User: The target is ribonuclease H from the Parcubacteria group, possibly a single domain of it: MSLKSITIFTDGSSRGNPGPGGWGAVVIVGNKVTEIGGRETHTTNNRMELIGAIKALEQIQDSRNKIQVVTDSGYLVKGMTEWIHNWQKKNWKTADRKQVLNRDLWEELLALSRGKEIVWKQIGGHKGIAGNERCDAIATEFADGKKPELYAGVLENYRIRNILNVS

The starting design is a 70-residue minibinder: MTREERLILLKLIRQDAKEQIQANEFLIEDVERRAKSGEHGLHDEYMKYYNLKQKYKRMLEEAEKQLREA

Predicted structure:
């Protein structure tokens, strides 16, 4: 079977920031779409951004497929593509010798990324990227204590027709 | 809100402020590296991160004060 392309949209939110929060992700593997999300009672926005990506990558089991993760979080993208190397090199210390915060989540992201080919794409928030808007809606509903209806099915039946447009 | 609930919230505000300060410190360092490598037009981006960092430093100080007084 040929390699499948994988696209993940992810977003996180917290009410009051900090406070109750939610995360949402849309995971697309070939022609299969899976929406996921969750709530955290006491959290921060940055933690929700990281948790959303973690939960999305957990959906991808032992895959050699190319993965594109699309998010509006500069924290997540810069962390995984630029900062993580220096953090590991300096034993998770900042330039002024403080601990890198959220190390627990960063190490989980590293573990889930091992052996995978991942491209991290930062987009502008609220730029009409359907996948980002859907993840924001999921995250917000969970942060509000709601239980959104989450899709799982074939791409052909997915109501968001331009879901694969990332630009 | 009970006293216990308020303490939980204050500790969470303290944690979020620390996270925001640190994230903006990393972003400022990125801007500084880009400037040293010759990128131009970075003043507004730098000031955005600097102002956010200062905002959260004030929030951190206030949360720590309220925790001491609780």
């Amino acid at each position: 079977m040929s390699l499948k392309s994988i696209t993940i949209f992810t977003d996180g939110s917290s009410r009051g920031n900090p406070g109750p929060g939610g995360w949402g992700a849309v995971v697309i593997v070939g022609n299969k779409v899976t929406e996921i999300g969750g709530r955290e009672t006491h959290t921060t926005n940055n933690r929700m951004e990281l948790i959303g990506a973690i939960k999305a990558l957990e959906q991808i089991q032992d895959s050699r497929n190319k993965i594109q993760v699309v998010t509006d979080s500069g924290y997540l993208v810069k962390g995984m593509t630029e900062w993580i190397h220096n953090w590991q090199k300096k034993n998770w210390k900042t330039a002024d010798r403080k601990q890198v915060l959220n190390r627990d989540l960063w190490e989980e992201l590293l573990a889930l990324s091992r052996g995978k080919e991942i491209v991290w794409k930062q987009i502008g928030g609220h730029k009409g990227i359907a996948g980002n808007e859907r993840c924001d809606a999921i995250a917000t509903e969970f942060a509000d204590g709601k239980k959104p209806e989450l899709y799982a099915g074939v791409l052909e039946n997915y109501r968001i027709r331009n879901i694969l447009n990332v630009s | 809100m009970t006293r216990e609930e308020r303490l939980i919230l204050l500790k969470l505000i303290r944690q979020d402020a620390k996270e925001q300060i640190q994230a903006n410190e990393f972003l400022i360092e990125d801007v500084e590296r880009r400037a040293k490598s010759g990128e131009h037009g970075l003043h507004d981006e730098y000031m955005k991160y600097y102002n956010l960092k200062q905002k959260y430093k004030r929030m951190l100080e206030e949360a720590e004060k309220q925790l001491r007084e609780a």

Where do they meet?

Advisor: The binder's first helix lies across target loops bearing Pro18, His42 to Thr44, Thr94 and Gln99 to Leu101, and target helices bearing Tyr75, Lys78, Glu82, Trp83 and Trp87. All structures and binding outcomes here are predicted from models of the complex, with nothing measured.

User: Each candidate edits the binder and is compared with the working design, the best so far. What do p.Gln15Leu and p.Glu19Asn do together?

Advisor: They are expected to reduce affinity sharply, and the model finds no reliable pose. Binder Gln15 has no steady contact, whereas Glu19 hydrogen-bonds to target Thr44 and rests against Leu101. The shorter Asn may fall short, though the edits aren't separated.

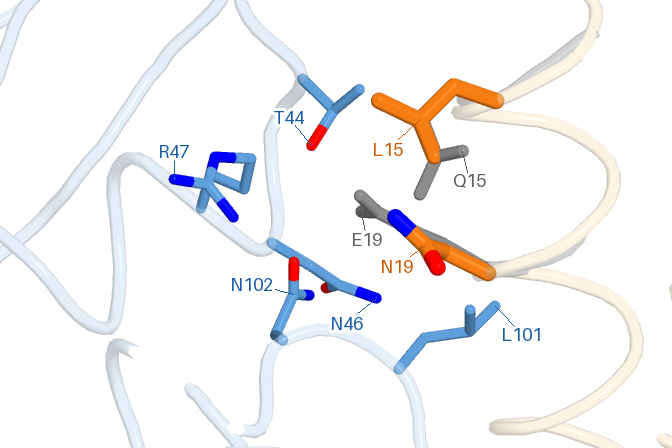
Edits p.Gln15Leu and p.Glu19Asn overlaid on the earlier pose near target Thr44 and Leu101, with old side chains gray, new ones orange and target residues blue. Each close-up shows one of several predicted models, with close polar atoms joined by dashes; the text goes by what most predictions agree on, which may be fewer bonds.

User: And p.Asp16Asn with p.Glu19Arg?

Advisor: This candidate is predicted to bind far worse, with no trustworthy placement. Binder Asp16 lies against target Pro18 and Thr44, and Asn keeps its shape. Arg reverses the charge at 19 and adds length, making it the likelier culprit.

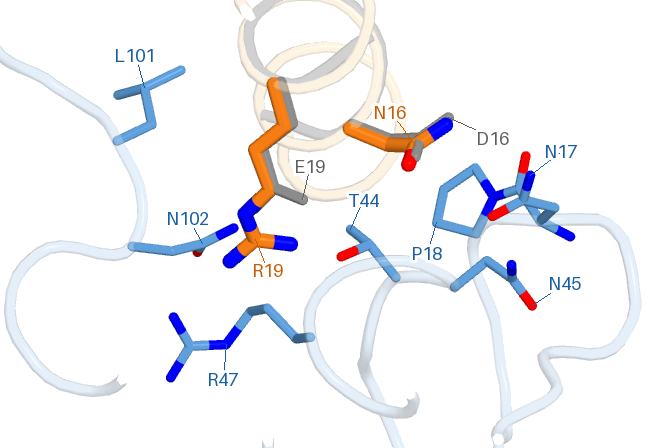
Edits p.Asp16Asn and p.Glu19Arg overlaid on the earlier pose near target Pro18, Thr44 and Leu101.

User: What about p.Phe26Met alone?

Advisor: The modelled interface deteriorates. Binder Phe26 nestles against target Trp83, Trp87 and Thr94, while Met reaches only the tryptophans. A broad, flat ring probably fills this spot better than a flexible chain.

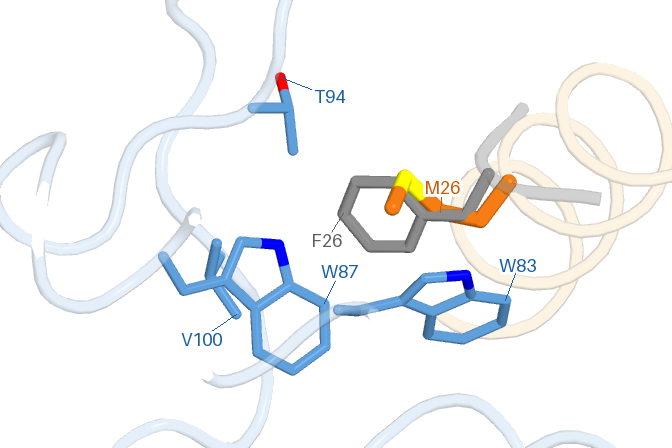
Edit p.Phe26Met beside target Trp83, Trp87 and Thr94.

User: How does p.Asp30Ile fare?

Advisor: It is much less likely to bind, by the model, and its pose is uncertain. Binder Asp30 forms a salt bridge with target Lys78, close to Glu82. Ile offers no polar group to these charged neighbours, which may explain the loss.

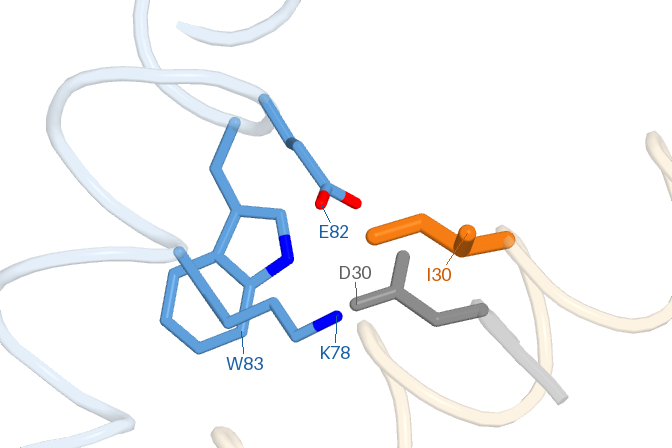
Edit p.Asp30Ile beside target Lys78, Glu82 and Trp83.

User: What about p.Asp16Tyr with p.Ala35Ser?

Advisor: The pair is predicted to bind far worse, with no dependable pose. Binder Ala35 has no steady target contact, so suspicion falls on Tyr, which may be too bulky for Asp16's place against target Pro18 and Thr44.

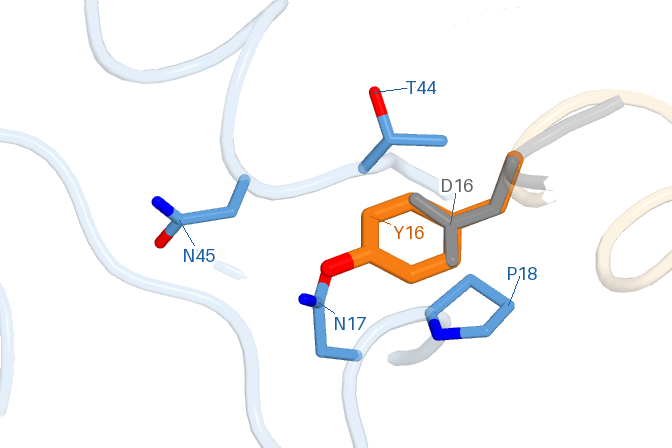
Edit p.Asp16Tyr overlaid on the earlier pose near target Pro18 and Thr44.

User: And p.Glu19Met?

Advisor: It is expected to reduce affinity greatly, leaving the placement unresolved. Met roughly matches Glu in length but lacks the carboxylate that bonds to target Thr44, so packing alone seems insufficient.

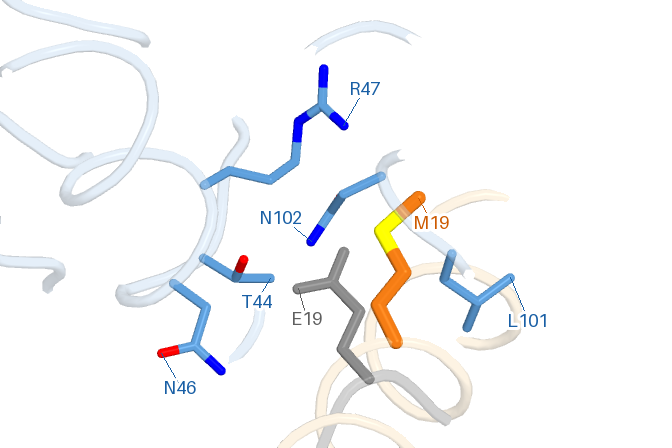
Edit p.Glu19Met near target Thr44, Arg47 and Leu101.

User: What happens with p.Ala23Phe and p.Phe26Val?

Advisor: The modelled interface deteriorates badly, and no convincing pose emerges. Binder Ala23 sits against target Tyr75, where Phe may not fit, while Val removes the ring beside the tryptophans. Either could be responsible.

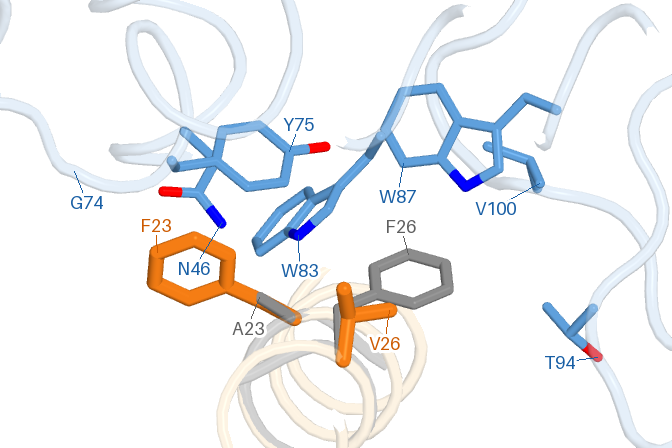
Edits p.Ala23Phe and p.Phe26Val overlaid on the earlier pose near target Tyr75, Trp83 and Trp87.

User: And p.Gln22Leu with p.Phe26Ile?

Advisor: This candidate is far less likely to bind, by the model, which cannot place it reliably. Binder Gln22 hydrogen-bonds to the backbone of target Gln99 and Leu101, which a Leu side chain cannot do. Ile also removes the ring at 26, so the blame may be shared.

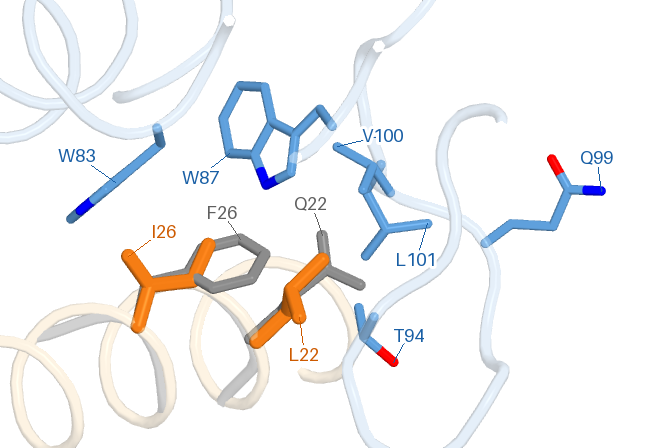
Edits p.Gln22Leu and p.Phe26Ile overlaid on the earlier pose near target Trp83, Trp87, Gln99 and Leu101.

User: What does p.Glu19Ser do?

Advisor: It is predicted to bind far worse, with no settled pose. Ser can hydrogen-bond but is probably too short to replace Glu against target Thr44 and Leu101. Taken with Met, this suggests the position needs both reach and a carboxylate.

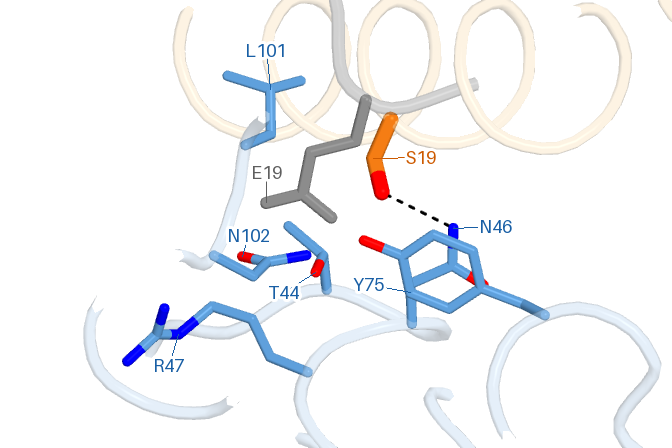
Edit p.Glu19Ser near target Thr44, Arg47 and Leu101.

User: How about p.Lys18Arg?

Advisor: It is expected to enhance affinity, and becomes the working design. Both Lys and Arg only graze target Leu101, so the contacts don't explain the gain.

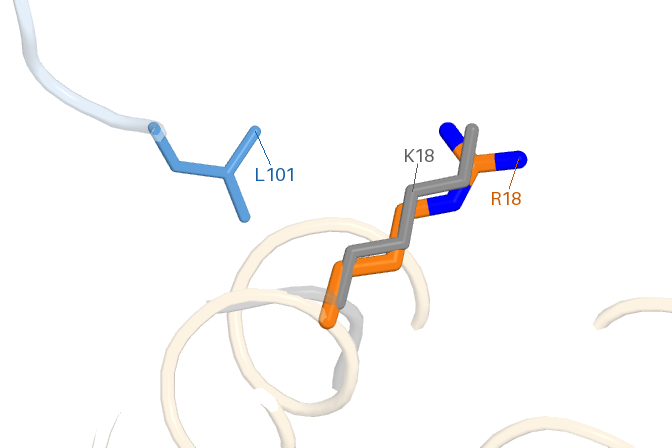
Edit p.Lys18Arg beside target Leu101.

User: What about p.Asp16Asn with p.Phe26Tyr?

Advisor: The modelled interface deteriorates severely, with no credible pose, so the Arg18 design stays. Tyr adds a hydroxyl where binder Phe26 meets the target's tryptophans, perhaps crowding them. Asn16 is not isolated here and could also contribute.

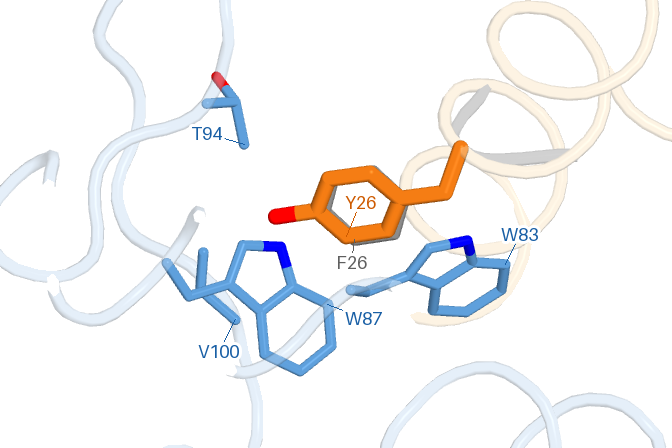
Edit p.Phe26Tyr overlaid on the earlier pose near target Trp83, Trp87 and Thr94.

User: And p.Leu27Ile with p.Glu29Tyr?

Advisor: The candidate is predicted to bind about as well, and is not kept. Ile touches target Lys78 and Trp83 just as Leu does, while Tyr gives up Glu29's faint contact with target Ala95. Binder Asp30 stops packing against Trp83, at no evident net cost.

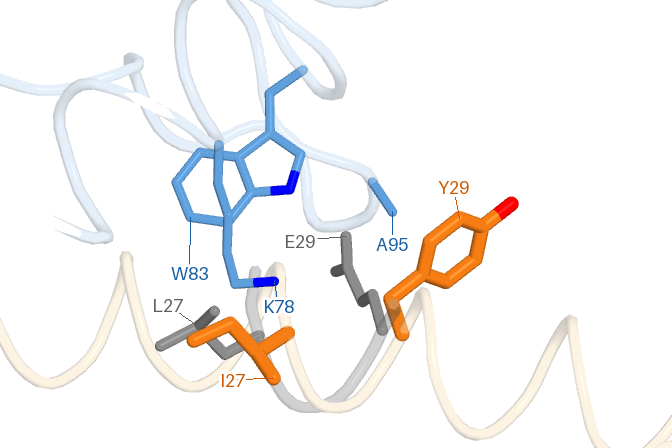
Edits p.Leu27Ile and p.Glu29Tyr near target Lys78, Trp83 and Ala95.

User: What comes of p.Ala23Gly with p.Asp30Ser?

Advisor: Together they are expected to reduce affinity steeply. Gly only brushes target Tyr75, where Ala sits snugly, and may loosen the helix. Ser keeps the hydrogen bond that Asp30 makes to target Trp83 in the working design and adds one to Glu82, which also pairs with binder Arg33. Binder Ile8 loses target His42. Gly looks the likelier cause.

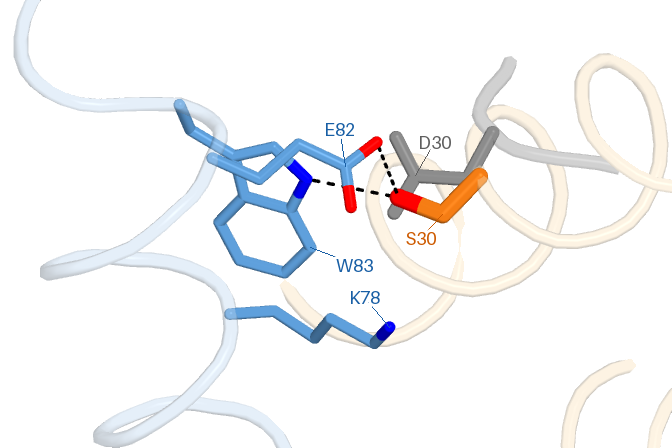
Edit p.Asp30Ser beside target Lys78, Glu82 and Trp83.

User: And p.Ile13Leu with p.Glu29Gln?

Advisor: This pair is much less likely to bind, by the model. Leu still meets target Pro18, and Gln loses only a glancing touch on Ala95. Elsewhere, binder Gln22 and Leu27 lose target Thr94 and Lys78 respectively, while Asp30 gains packing on Lys78. These shifts don't readily explain so large a drop.

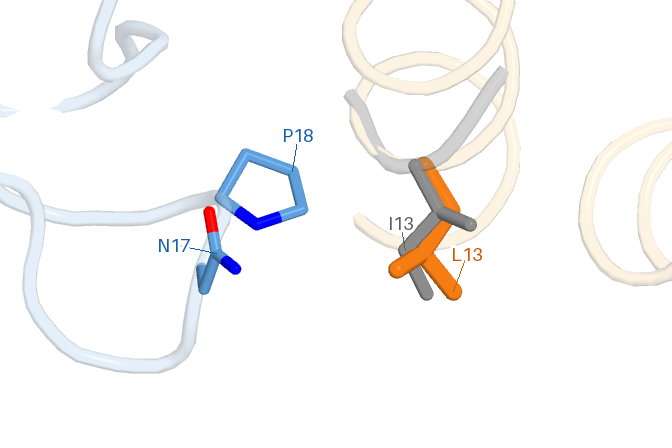
Edit p.Ile13Leu beside target Asn17 and Pro18.

User: What about p.Asp16Asn with p.Leu27Phe?

Advisor: The modelled interface improves, and both edits enter the working design. Asn keeps Asp's contacts with target Pro18 and Thr44. Phe keeps Lys78 and Trp83 and also reaches Gly74, although binder Asp30 lets go of Trp83. The larger ring may fill spare room, but neither edit can claim the gain alone. Since Asn16 is tolerated here, Arg19 and Tyr26 probably account for its earlier pairings' losses.

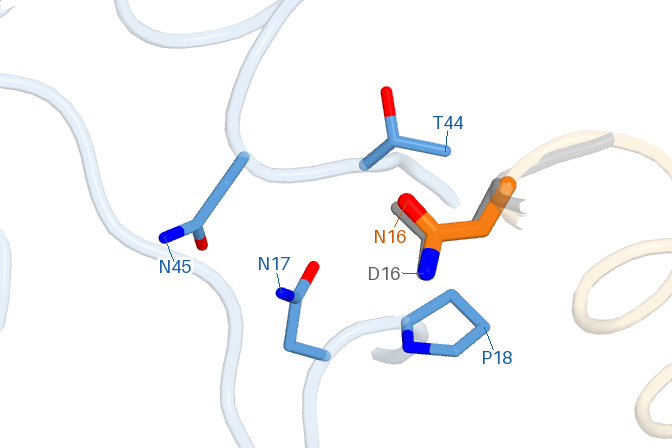
Edit p.Asp16Asn beside target Asn17, Pro18 and Thr44.

User: And p.Arg18Met with p.Asp30Ser?

Advisor: This candidate is predicted to bind better and becomes the working design. Met, like Arg, just skims target Leu101. Ser trades Asp's salt bridge with target Lys78 for hydrogen bonds to Glu82 and Trp83, and removes a negative charge near Glu82. Binder Asn16 gains contact with target Asn17, while Gln15 loses a contact with Thr44. Ser plausibly helps, though it isn't isolated, and the result strengthens the case against Gly23.

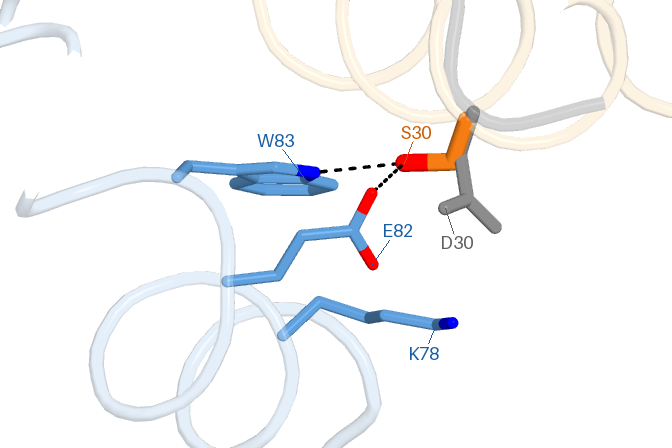
Edit p.Asp30Ser with target Lys78, Glu82 and Trp83.

User: What do p.Asn16Gln and p.Phe27Leu do?

Advisor: They are expected to reduce affinity substantially and are not kept. Binder Asn16 hydrogen-bonds to the backbone of target Asn17; the longer Gln still bonds to that residue, but no longer through its backbone. Leu gives up target Gly74, and binder Leu12 loses Thr43. Poorer fit at either edited position could be the cause.

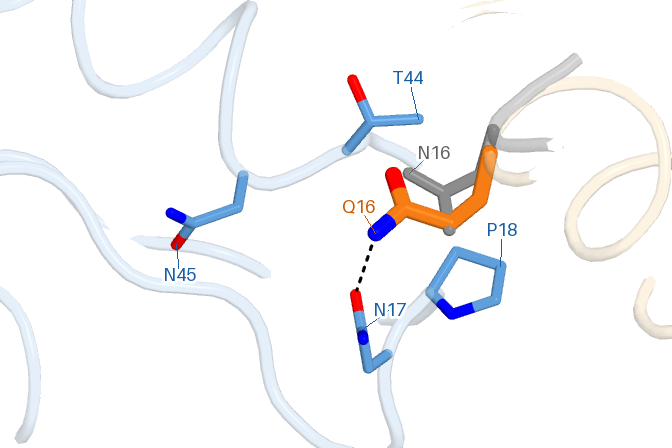
Edit p.Asn16Gln beside target Asn17, Pro18 and Thr44.

User: Which design comes out best overall?

Advisor: The one carrying p.Asp16Asn, p.Lys18Met, p.Leu27Phe and p.Asp30Ser. It is predicted to bind far better than the start, with a confidently modelled interface.

Its sequence is: MTREERLILLKLIRQNAMEQIQANEFFIESVERRAKSGEHGLHDEYMKYYNLKQKYKRMLEEAEKQLREA

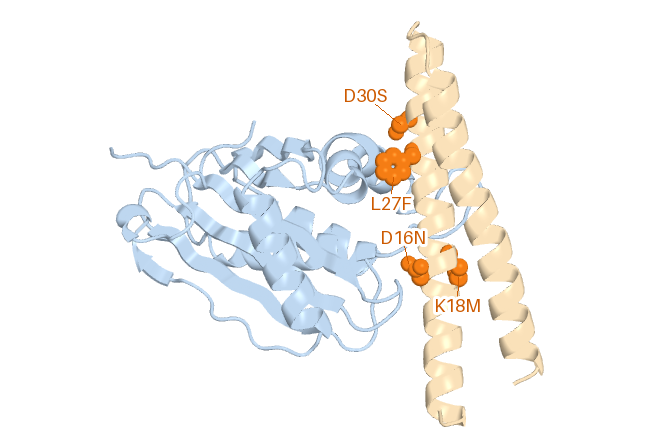
The whole final complex, with the target pale blue, the binder pale orange and side chains that differ from the start as orange spheres.

User: So what does this target want from a binder?

Advisor: The predictions favor one helix combining well-placed polar groups with close hydrophobic packing. The firmest preferences are binder Glu19, bonding to target Thr44, and Phe26, against Trp83, Trp87 and Thr94.

Evidence from paired edits favors binder Asn16 by target Asn17, Gln22 bonding to the backbone of Gln99 and Leu101, a small Ala23 against Tyr75, and Phe27 over Gly74, Lys78 and Trp83. Position 30 suits a small polar residue such as Ser, facing target Glu82 and Trp83, with binder Arg33 also pairing with Glu82. Binder Ile8, Leu12 and Ile13 cover target Pro18, His42 and Thr43, though the first two are untested. Met18 is peripheral, with no clear role.

The predictions argue against replacing Glu19 or Phe26 and against Ile at 30. More tentatively, they disfavor side chains larger than Asn at 16, Leu at 22, and Gly or Phe at 23.